# Shaping a nanobody against ribonuclease VapC

An isoleucine at the end of a helix, greasy among polar and charged neighbours, stands out at this site on the bacterial ribonuclease VapC. The binder is a 113-residue nanobody, numbered sequentially along its chain rather than by an antibody scheme. Nothing here is measured: every structure and outcome is computed.

Target: MAIIADAGGVYGLLNRRDSAHAKLRAAVEQARDRIVIPAPVLGEIDYLLRARIGTQALLRFLSDVQIGAFNVEPLTTNDLERCSALMAKYSNLDLGLNNASVVAIAERLHSRRILTVDERDFRAVVPSSGKPFRLLPADDSPG

Starting binder: QVQLQESGGGLVQPGGSLRLSCAASGTTVNIYLMGWYRQAPGKERELVASIHSDGSTKYAESVEGRFTISRDNVKNTLYLQMNSLKPEDTAMYYCRDVFLYSWGQGTQVTVSS

This is the structural model for those sequences.
């Protein structure tokens, strides 16, 4: 099944100096599944890479998308309706469109695995399946 | 850390075949995505082929149907089988691991009569 990534997960994968980099990389390599990025998350990835590393990091990321390291998943109108419902239901978390889109895409693609370094929102949200998300790298098994 | 070493290049006539190898040193490593690139004199480096850990592959249009990328996890080795070689395939060939930001030293492929 696919792994749905937020911007922090992607950023940590792409920044070798990030404290979570090694664990993120190991989790992705062990899972052997495709990383899917909801299209709205691209704006945050753009900001993080350019602001914290530089434009060359963004260009490398775009090249990585081209070679198949990441699949960018567009949102449908139905996905946006689901995002709105999630943001309303979880208003106490101040859930934004980026994290709501991660949940919506995970539900549509039947994935329970989220690549993230920010566990709070994804621990709190109960997806439509009723089963909690497995957060990579935090929930990764040894070996 | 993982180190990459290319081999298998050489001089070959048009229509010939070569098999390139990219050995990853160290312990057995689960590799998310690796690829072969090439650079001809005076040209930019270009993707030739990539292989994802889920087994899927991607090829440049100019080599599709002629080249095959594969991986042997037991030997920690990435391969590029190059068939029906043409003079325009002449280049230095490199392997790369997407997350380790590692280039090998390259291996020269020369296709000429």
């Amino acid at each position: 099944m696919a792994i749905i990534a937020d911007a922090g997960g992607v950023y940590g994968l792409l920044n070798r100096r990030d404290s979570a980099h090694a664990k993120l990389r190991a989790a992705v390599e062990q899972a052997r599944d495709r990383i899917v990025i909801p299209a709205p998350v691209l704006g945050e990835i753009d900001y993080l890479l350019r602001a914290r590393i530089g434009t060359q990091a963004l260009l490398r990321f775009l090249s990585d998308v081209q070679i198949g390291a990441f699949n960018v998943e567009p949102l449908t109108t139905n996905d946006l309706e689901r995002c709105s419902a999630l943001m309303a239901k979880y208003s106490n978390l101040d859930l934004g469109l980026n994290n709501a889109s991660v949940v919506a895409i995970a539900e549509r693609l039947h994935s329970r695995r989220i690549l993230t370094v920010d566990e709070r929102d994804f621990r709190a949200v109960v997806p439509s399946s009723g089963k909690p998300f497995r957060l990579l790298p935090a929930d990764d098994s040894p070996g | 850390q993982v180190q990459l070493q290319e081999s298998g290049g050489g001089l070959v006539q048009p229509g010939g075949s070569l098999r390139l190898s990219c050995a990853a040193s160290g312990t057995t490593v689960n590799i998310y995505l690796m690829g072969w690139y090439r650079q001809a004199p005076g040209k930019e480096r270009e993707l030739v082929a990539s292989i994802h850990s889920d087994g899927s592959t991607k090829y440049a249009e100019s080599v599709e149907g002629r080249f095959t990328i594969s991986r042997d996890n037991v030997k920690n080795t990435l391969y590029l089988q190059m068939n029906s070689l043409k003079p325009e395939d002449t280049a230095m060939y490199y392997c790369r691991d997407v997350f380790l930001y590692s280039w090998g030293q390259g291996t020269q492929v020369t296709v000429s009569s």

Every replacement is in the binder. Each design is built on and compared with the current lead, initially the starting binder.

## N30D+L33A

What happens with an acid and a shorter side chain in CDR1?

Prediction: The pair is expected to hurt. In the lead, binder N30 rests against target E29, and L33 covers target I67, G68 and A69. The variant has no reliable pose. An acid beside E29 may be repelled, but the two replacements cannot be separated.

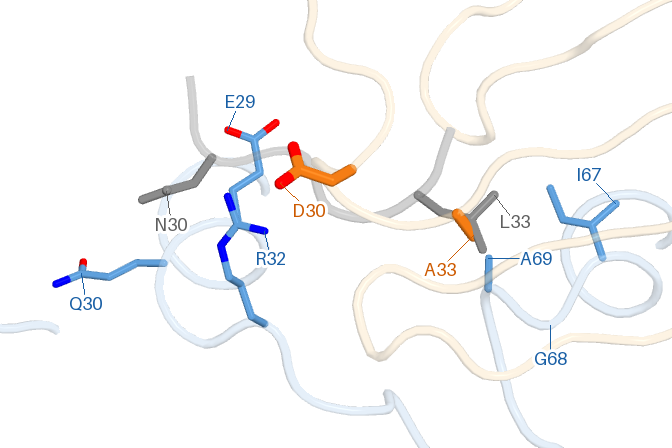
L33A and N30D near target E29, I67 and A69, with old side chains gray, new ones orange and target residues blue. Throughout, dashed lines are the polar contacts of just the one model drawn; the description keeps to bonds found in a majority of the models.

## Y32T+Y101A

What if tyrosines in CDR1 and CDR3 both shrink?

Prediction: This is predicted to be deleterious. Binder Y32 lies on target V28, I35 and A69 and hydrogen-bonds to the A69 backbone, while Y101 leans on target R60. No dependable pose emerges without them, perhaps because small side chains cover too little surface.

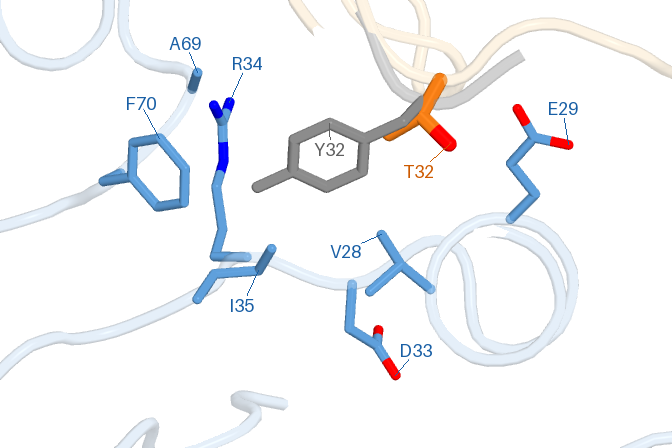
Y32T beside target V28, I35 and A69.

## Y32L+K58N

How does leucine in CDR1 fare alongside asparagine in CDR2?

Prediction: Together they are expected to hurt. Leucine keeps position 32 hydrophobic but lacks the flat ring. Asparagine is shorter than K58, which reaches the backbone of target Q66 and touches I67. The pose becomes uncertain, and either loss could be responsible.

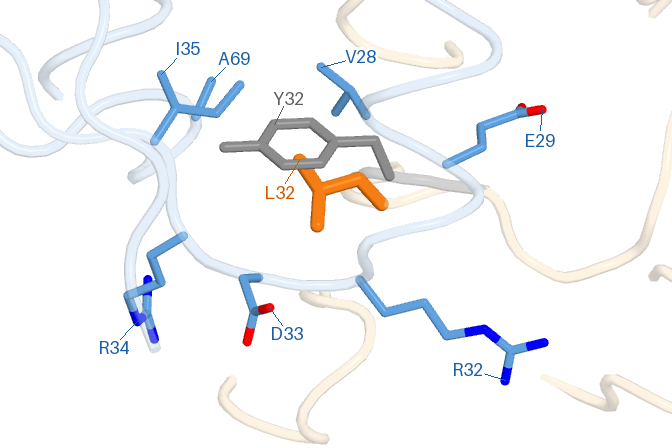
Y32L beside target V28, I35 and A69.

## Y32D+Y101E

What if the two tyrosines become acids?

Prediction: A large deleterious effect is predicted, with no trustworthy pose. Glutamate at 101 could in principle pair with target R60, but aspartate at 32 would bring charge to the nonpolar V28, I35 and A69, which is probably costly.

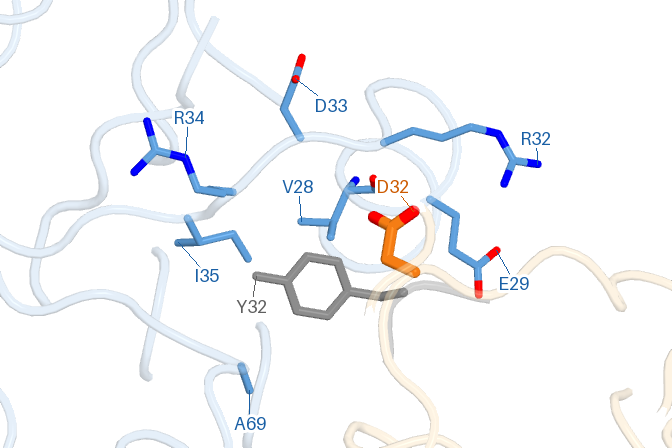
Y32D with target V28, E29, I35 and A69.

## D97Y

What does tyrosine do in place of a CDR3 aspartate?

Prediction: It is expected to help, and this design becomes the current lead. Binder D97 sits near the like charge of target E29, whereas Y97 hydrogen-bonds to it. Trading repulsion for a bond plausibly explains the gain. Binder I31 also takes over from N30 against E29, and the N30 backbone bonds to target R32.

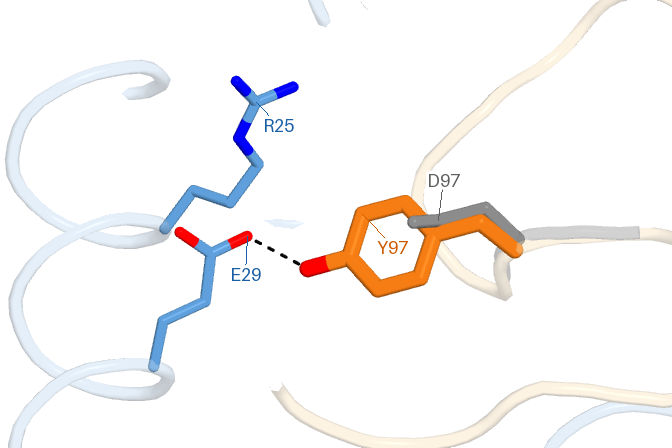
D97Y near target R25 and E29.

## Y101G

What follows from removing the side chain at 101 in CDR3?

Prediction: The replacement is predicted to be deleterious. Binder Y101 rests on target R16 and R60, while glycine only grazes R60. Binder Y37, L47 and S50 gain contacts, but N30, I31 and V98 lose some. The ring may steady the pose by lying against the arginines.

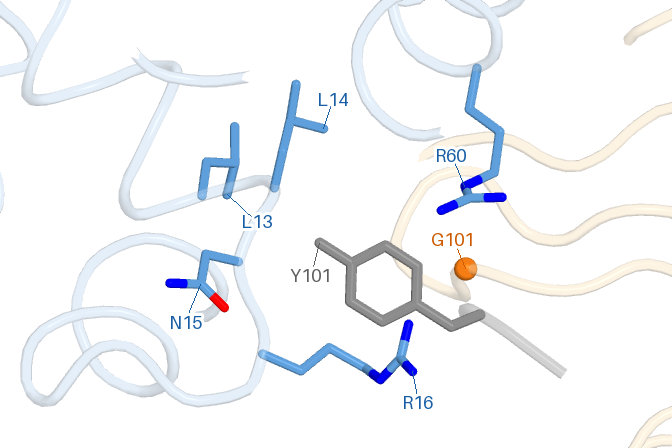
Y101G with target R16 and R60.

## V29N+S53N

How do asparagines fare in CDR1 and CDR2?

Prediction: The pair is predicted to be beneficial, and both enter the current lead. Position 29 has no lasting target contact before or after. Binder S53 only brushes target R32, whereas N53 lies against it and hydrogen-bonds to the E29 backbone.

Binder N30 now bonds to that backbone too, and Y32 switches its bonding from the backbone of target A69 to that of D33 and I35. The longer reach of N53 is a likely contributor, though it is not tested alone.

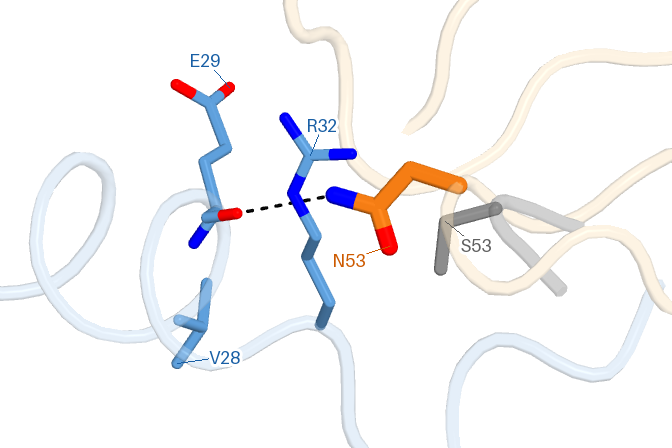
S53N near target E29 and R32.

## F99V

What if the CDR3 phenylalanine becomes valine?

Prediction: This is expected to hurt badly. Binder F99 nestles among target L13, L14 and F70, and with valine no convincing pose is found. Valine is also hydrophobic, so the ring's size and shape probably matter here.

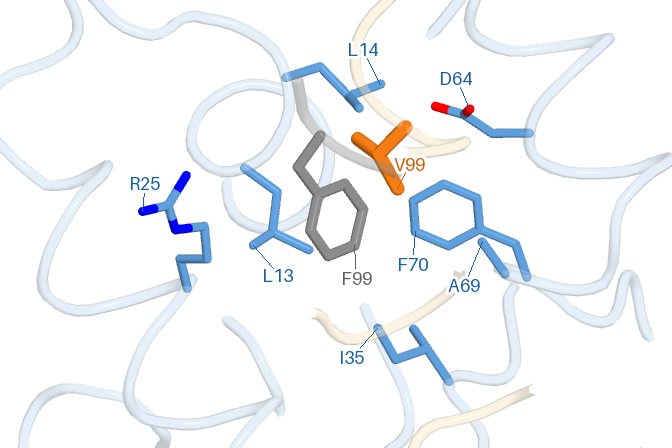
F99V, laid onto the earlier design's pose, with target L13, L14 and F70.

## Y32F+L33A

What comes of trimming two neighbours in CDR1?

Prediction: The combination is expected to help, and it becomes the current lead. Binder F32 gives up tyrosine's backbone hydrogen bonds but stays on target V28, I35 and A69 and adds E29. A33 only skims target I67, where L33 covers I67 and G68, and binder R96 now presses on R60 and I67.

Neither replacement can be credited alone, but the hydroxyl and the leucine both appear dispensable. That casts more suspicion on N30D in the first design.

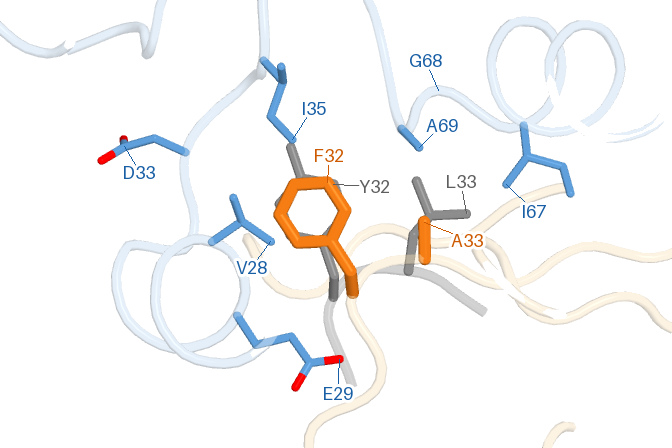
Y32F and L33A with target V28, I35, I67 and A69.

## N30D+N53S

What if position 30 turns acidic and 53 returns to serine?

Prediction: A deleterious effect is predicted. Both binder asparagines hydrogen-bond to the backbone of target E29, and both bonds vanish. D30 forms a salt bridge with target R32, which S53 still touches, but this apparently does not compensate. An amide can donate a hydrogen bond to a backbone carbonyl, whereas a carboxylate cannot.

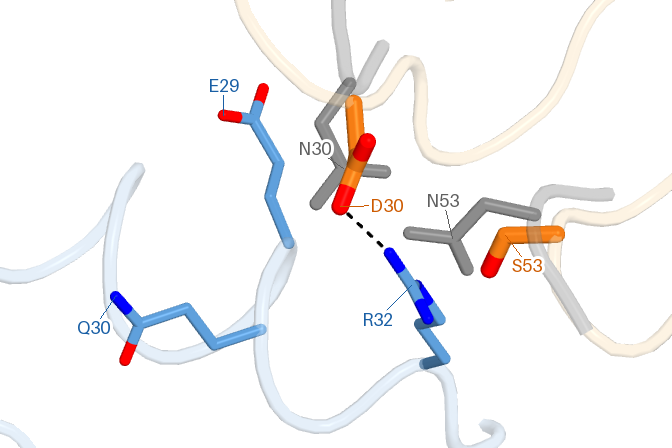
N30D and N53S near target E29 and R32.

## I31N+S56K

How does a polar residue in CDR1 combine with lysine in CDR2?

Prediction: They are expected to hurt severely. Binder I31 has only a faint contact with target E29, and N31 has no steady one. S56 hydrogen-bonds to target R34, while K56 puts a positive charge beside it. Repulsion may contribute, and binder N30 and Y37 lose contacts too.

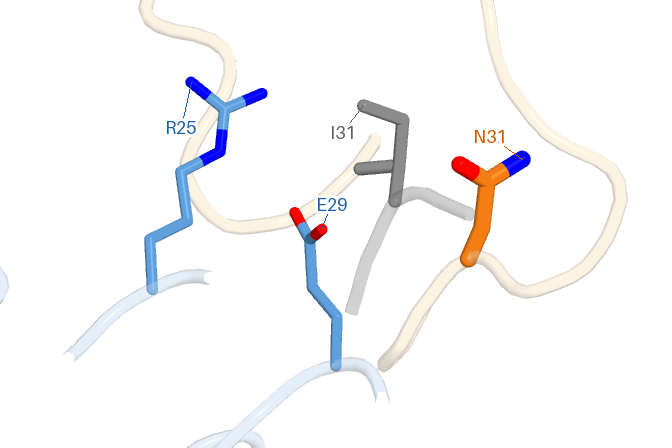
I31N near target R25 and E29.

## H52Y

What does a larger ring do in CDR2?

Prediction: It is predicted to be strongly deleterious. Binder H52 lightly touches target R32, D33, R34 and G68. Y52 settles on R34 and G68 and bonds to the R34 backbone, and binder Y101 gains bonds too. However, F32 leaves target E29 and I35, and Y37 loses a bond to S63. The extra bulk may push the binder out of position.

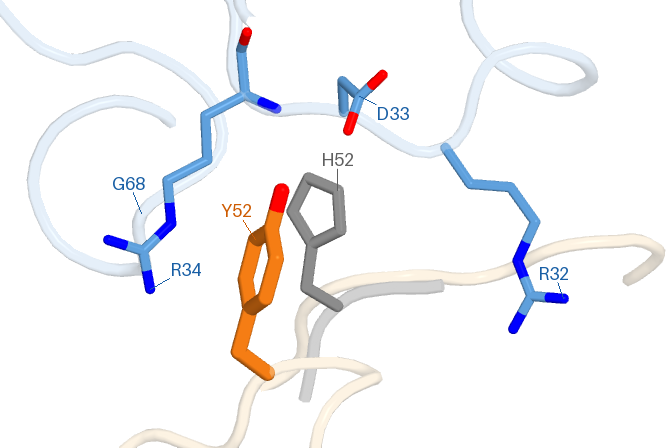
H52Y with target R32, D33, R34 and G68.

## F32I+F99N

What if the phenylalanines in CDR1 and CDR3 are both replaced?

Prediction: The change is expected to hurt greatly. Binder I32 keeps target V28 and A69 but misses E29 and I35. F99 contacts target L13, L14, V28, A69 and F70, with its backbone bonded to D64, while N99 holds no steady contact. A small polar amide seems ill suited to that greasy patch, though the loss may be shared.

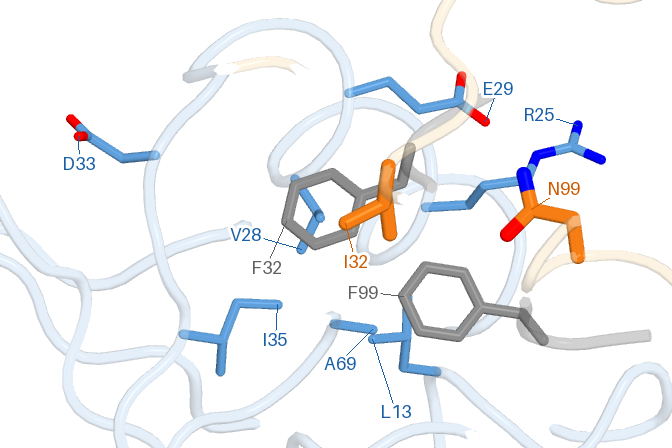
F99N and F32I with target L13, V28, I35 and A69.

## N53Y+K58N

How do tyrosine and asparagine fare together in CDR2?

Prediction: The pair is predicted to be highly deleterious. Binder Y53 trades the bond to the target E29 backbone for bonds to D33 and the R32 backbone. N58 loses lysine's hold on the Q66 backbone. Binder L47 and S50 also lose contacts with target I67, so the new bonds may come at the cost of the wider fit.

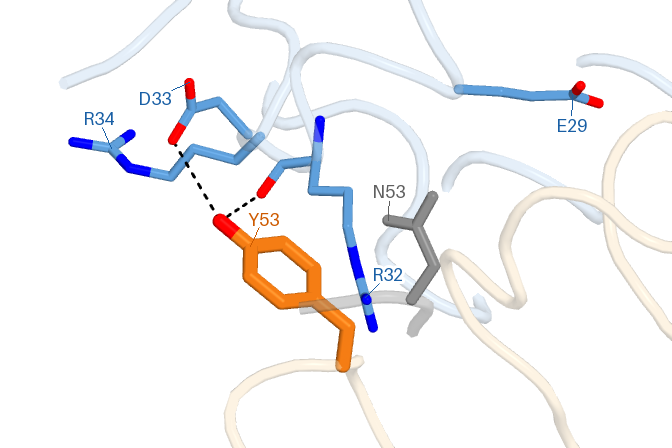
N53Y near target E29, R32 and D33.

## S56E+R96N

What happens with an acid in CDR2 and an amide in CDR3?

Prediction: They are expected to do major harm, leaving no reliable pose. Glutamate could in principle pair with target R34, the partner of binder S56. But binder R96 forms a salt bridge with target D64, bonds to S63 and the R60 backbone, and lies against R60 and I67. Short, neutral asparagine is unlikely to do all that, making it the likelier cause.

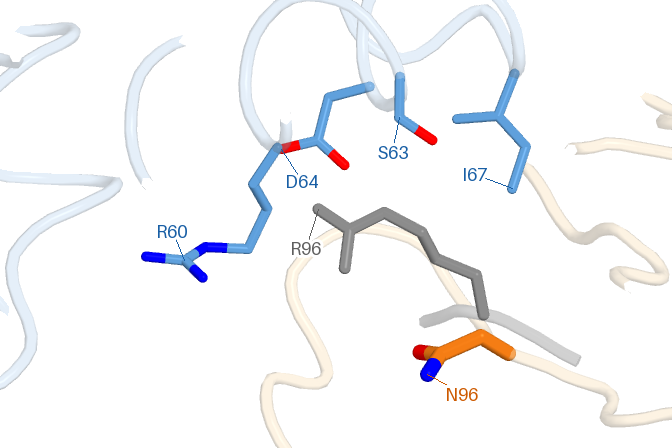
R96N with target R60, S63, D64 and I67.

## L100P

What does proline do in CDR3?

Prediction: It is predicted to be very deleterious. Binder L100 just reaches target R16 and R60, and P100 grazes R25 instead. Binder Y101 gains contact with target D64, but F32 slips off E29 and Y37 off I67. Since leucine touches so little, proline probably acts by reshaping the loop's backbone.

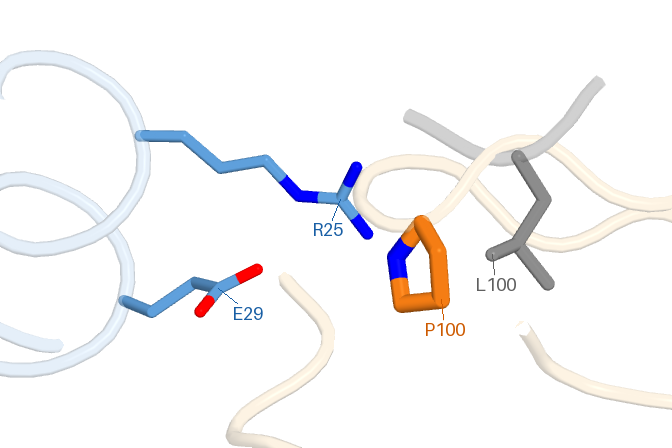
L100P near target R25 and E29, with the old binder laid onto the new pose.

## T28S+F99V

How does valine at 99 fare alongside serine in CDR1?

Prediction: This is expected to hurt substantially. Threonine and serine at binder position 28 both only brush target E29. V99 leaves the hydrophobic patch that F99 occupies and rests on target R25, while binder N30, F32 and Y37 lose contacts. Given its effect alone in an earlier lead, F99V probably dominates.

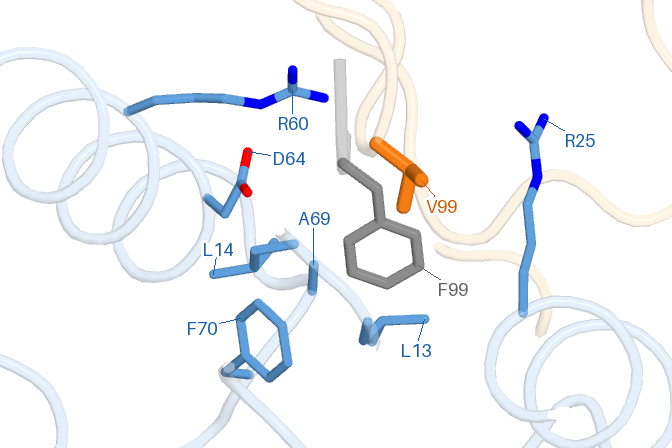
F99V with target L13, L14, R25 and F70.

## S56T+L100I

What do two conservative replacements in CDR2 and CDR3 bring?

Prediction: They are predicted to be beneficial, and both join the current lead. Binder T56 loses serine's bond to target R34. I100 sits against target L14 and R16, improving on leucine's light touch, while F99 gives up L14. The closer fit at 100 is the more plausible source of the gain, though it is not isolated.

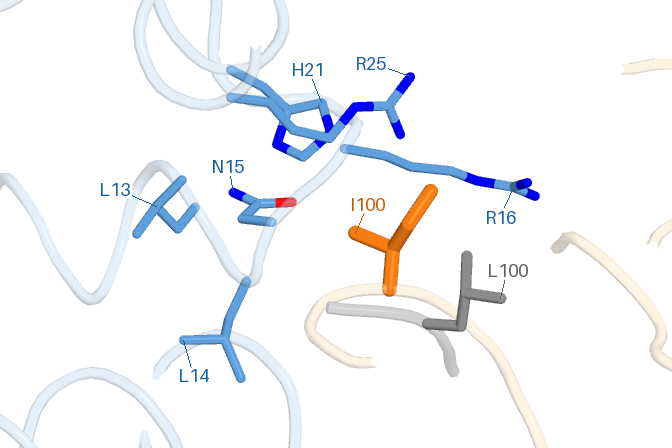
L100I with target L14 and R16.

## What does this target want from a binder?

The best design overall carries V29N+Y32F+L33A+S53N+S56T+D97Y+L100I. It is predicted to be far better than the start, with a confidently modelled interface.

Final binder: QVQLQESGGGLVQPGGSLRLSCAASGTTNNIFAMGWYRQAPGKERELVASIHNDGTTKYAESVEGRFTISRDNVKNTLYLQMNSLKPEDTAMYYCRYVFIYSWGQGTQVTVSS

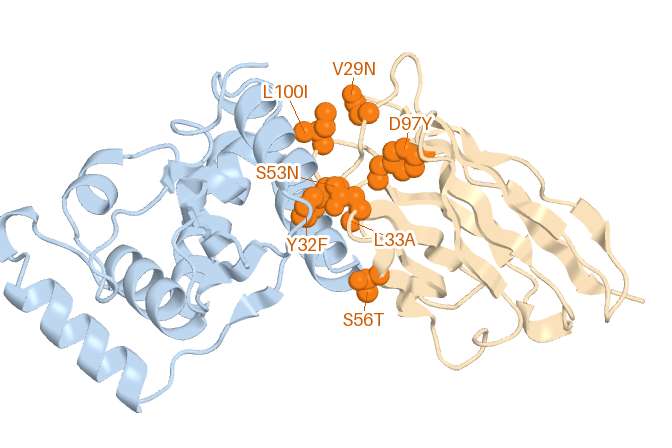
The whole final complex, with the target pale blue, the binder pale orange and side chains that differ from the start as orange spheres.

The predictions favor two aromatic anchors: binder F99 on target L13, V28 and F70, and binder F32 on target V28, E29, I35 and A69. Beside F99, they favor isoleucine at 100 against target L14 and R16, and tyrosine over glycine at 101.

Along the target helix from R60 to I67, they favor a long, positive side chain at binder 96 to pair with D64. Binder Y37, L47, S50 and V98 surround target I67, and K58 reaches the Q66 backbone. Near target E29, they favor neutral hydrogen-bond donors, with asparagines at binder 30 and 53, and tyrosine over aspartate at 97.

The predictions disfavor acids near E29, non-aromatic residues at binder 32 or 99, proline at 100 and tyrosine at 52. Lysine beside target R34 and a bulky ring at binder 53 are also suspect, although each appears only in a paired design. A new local contact is not expected to help when it displaces the rest of the interface.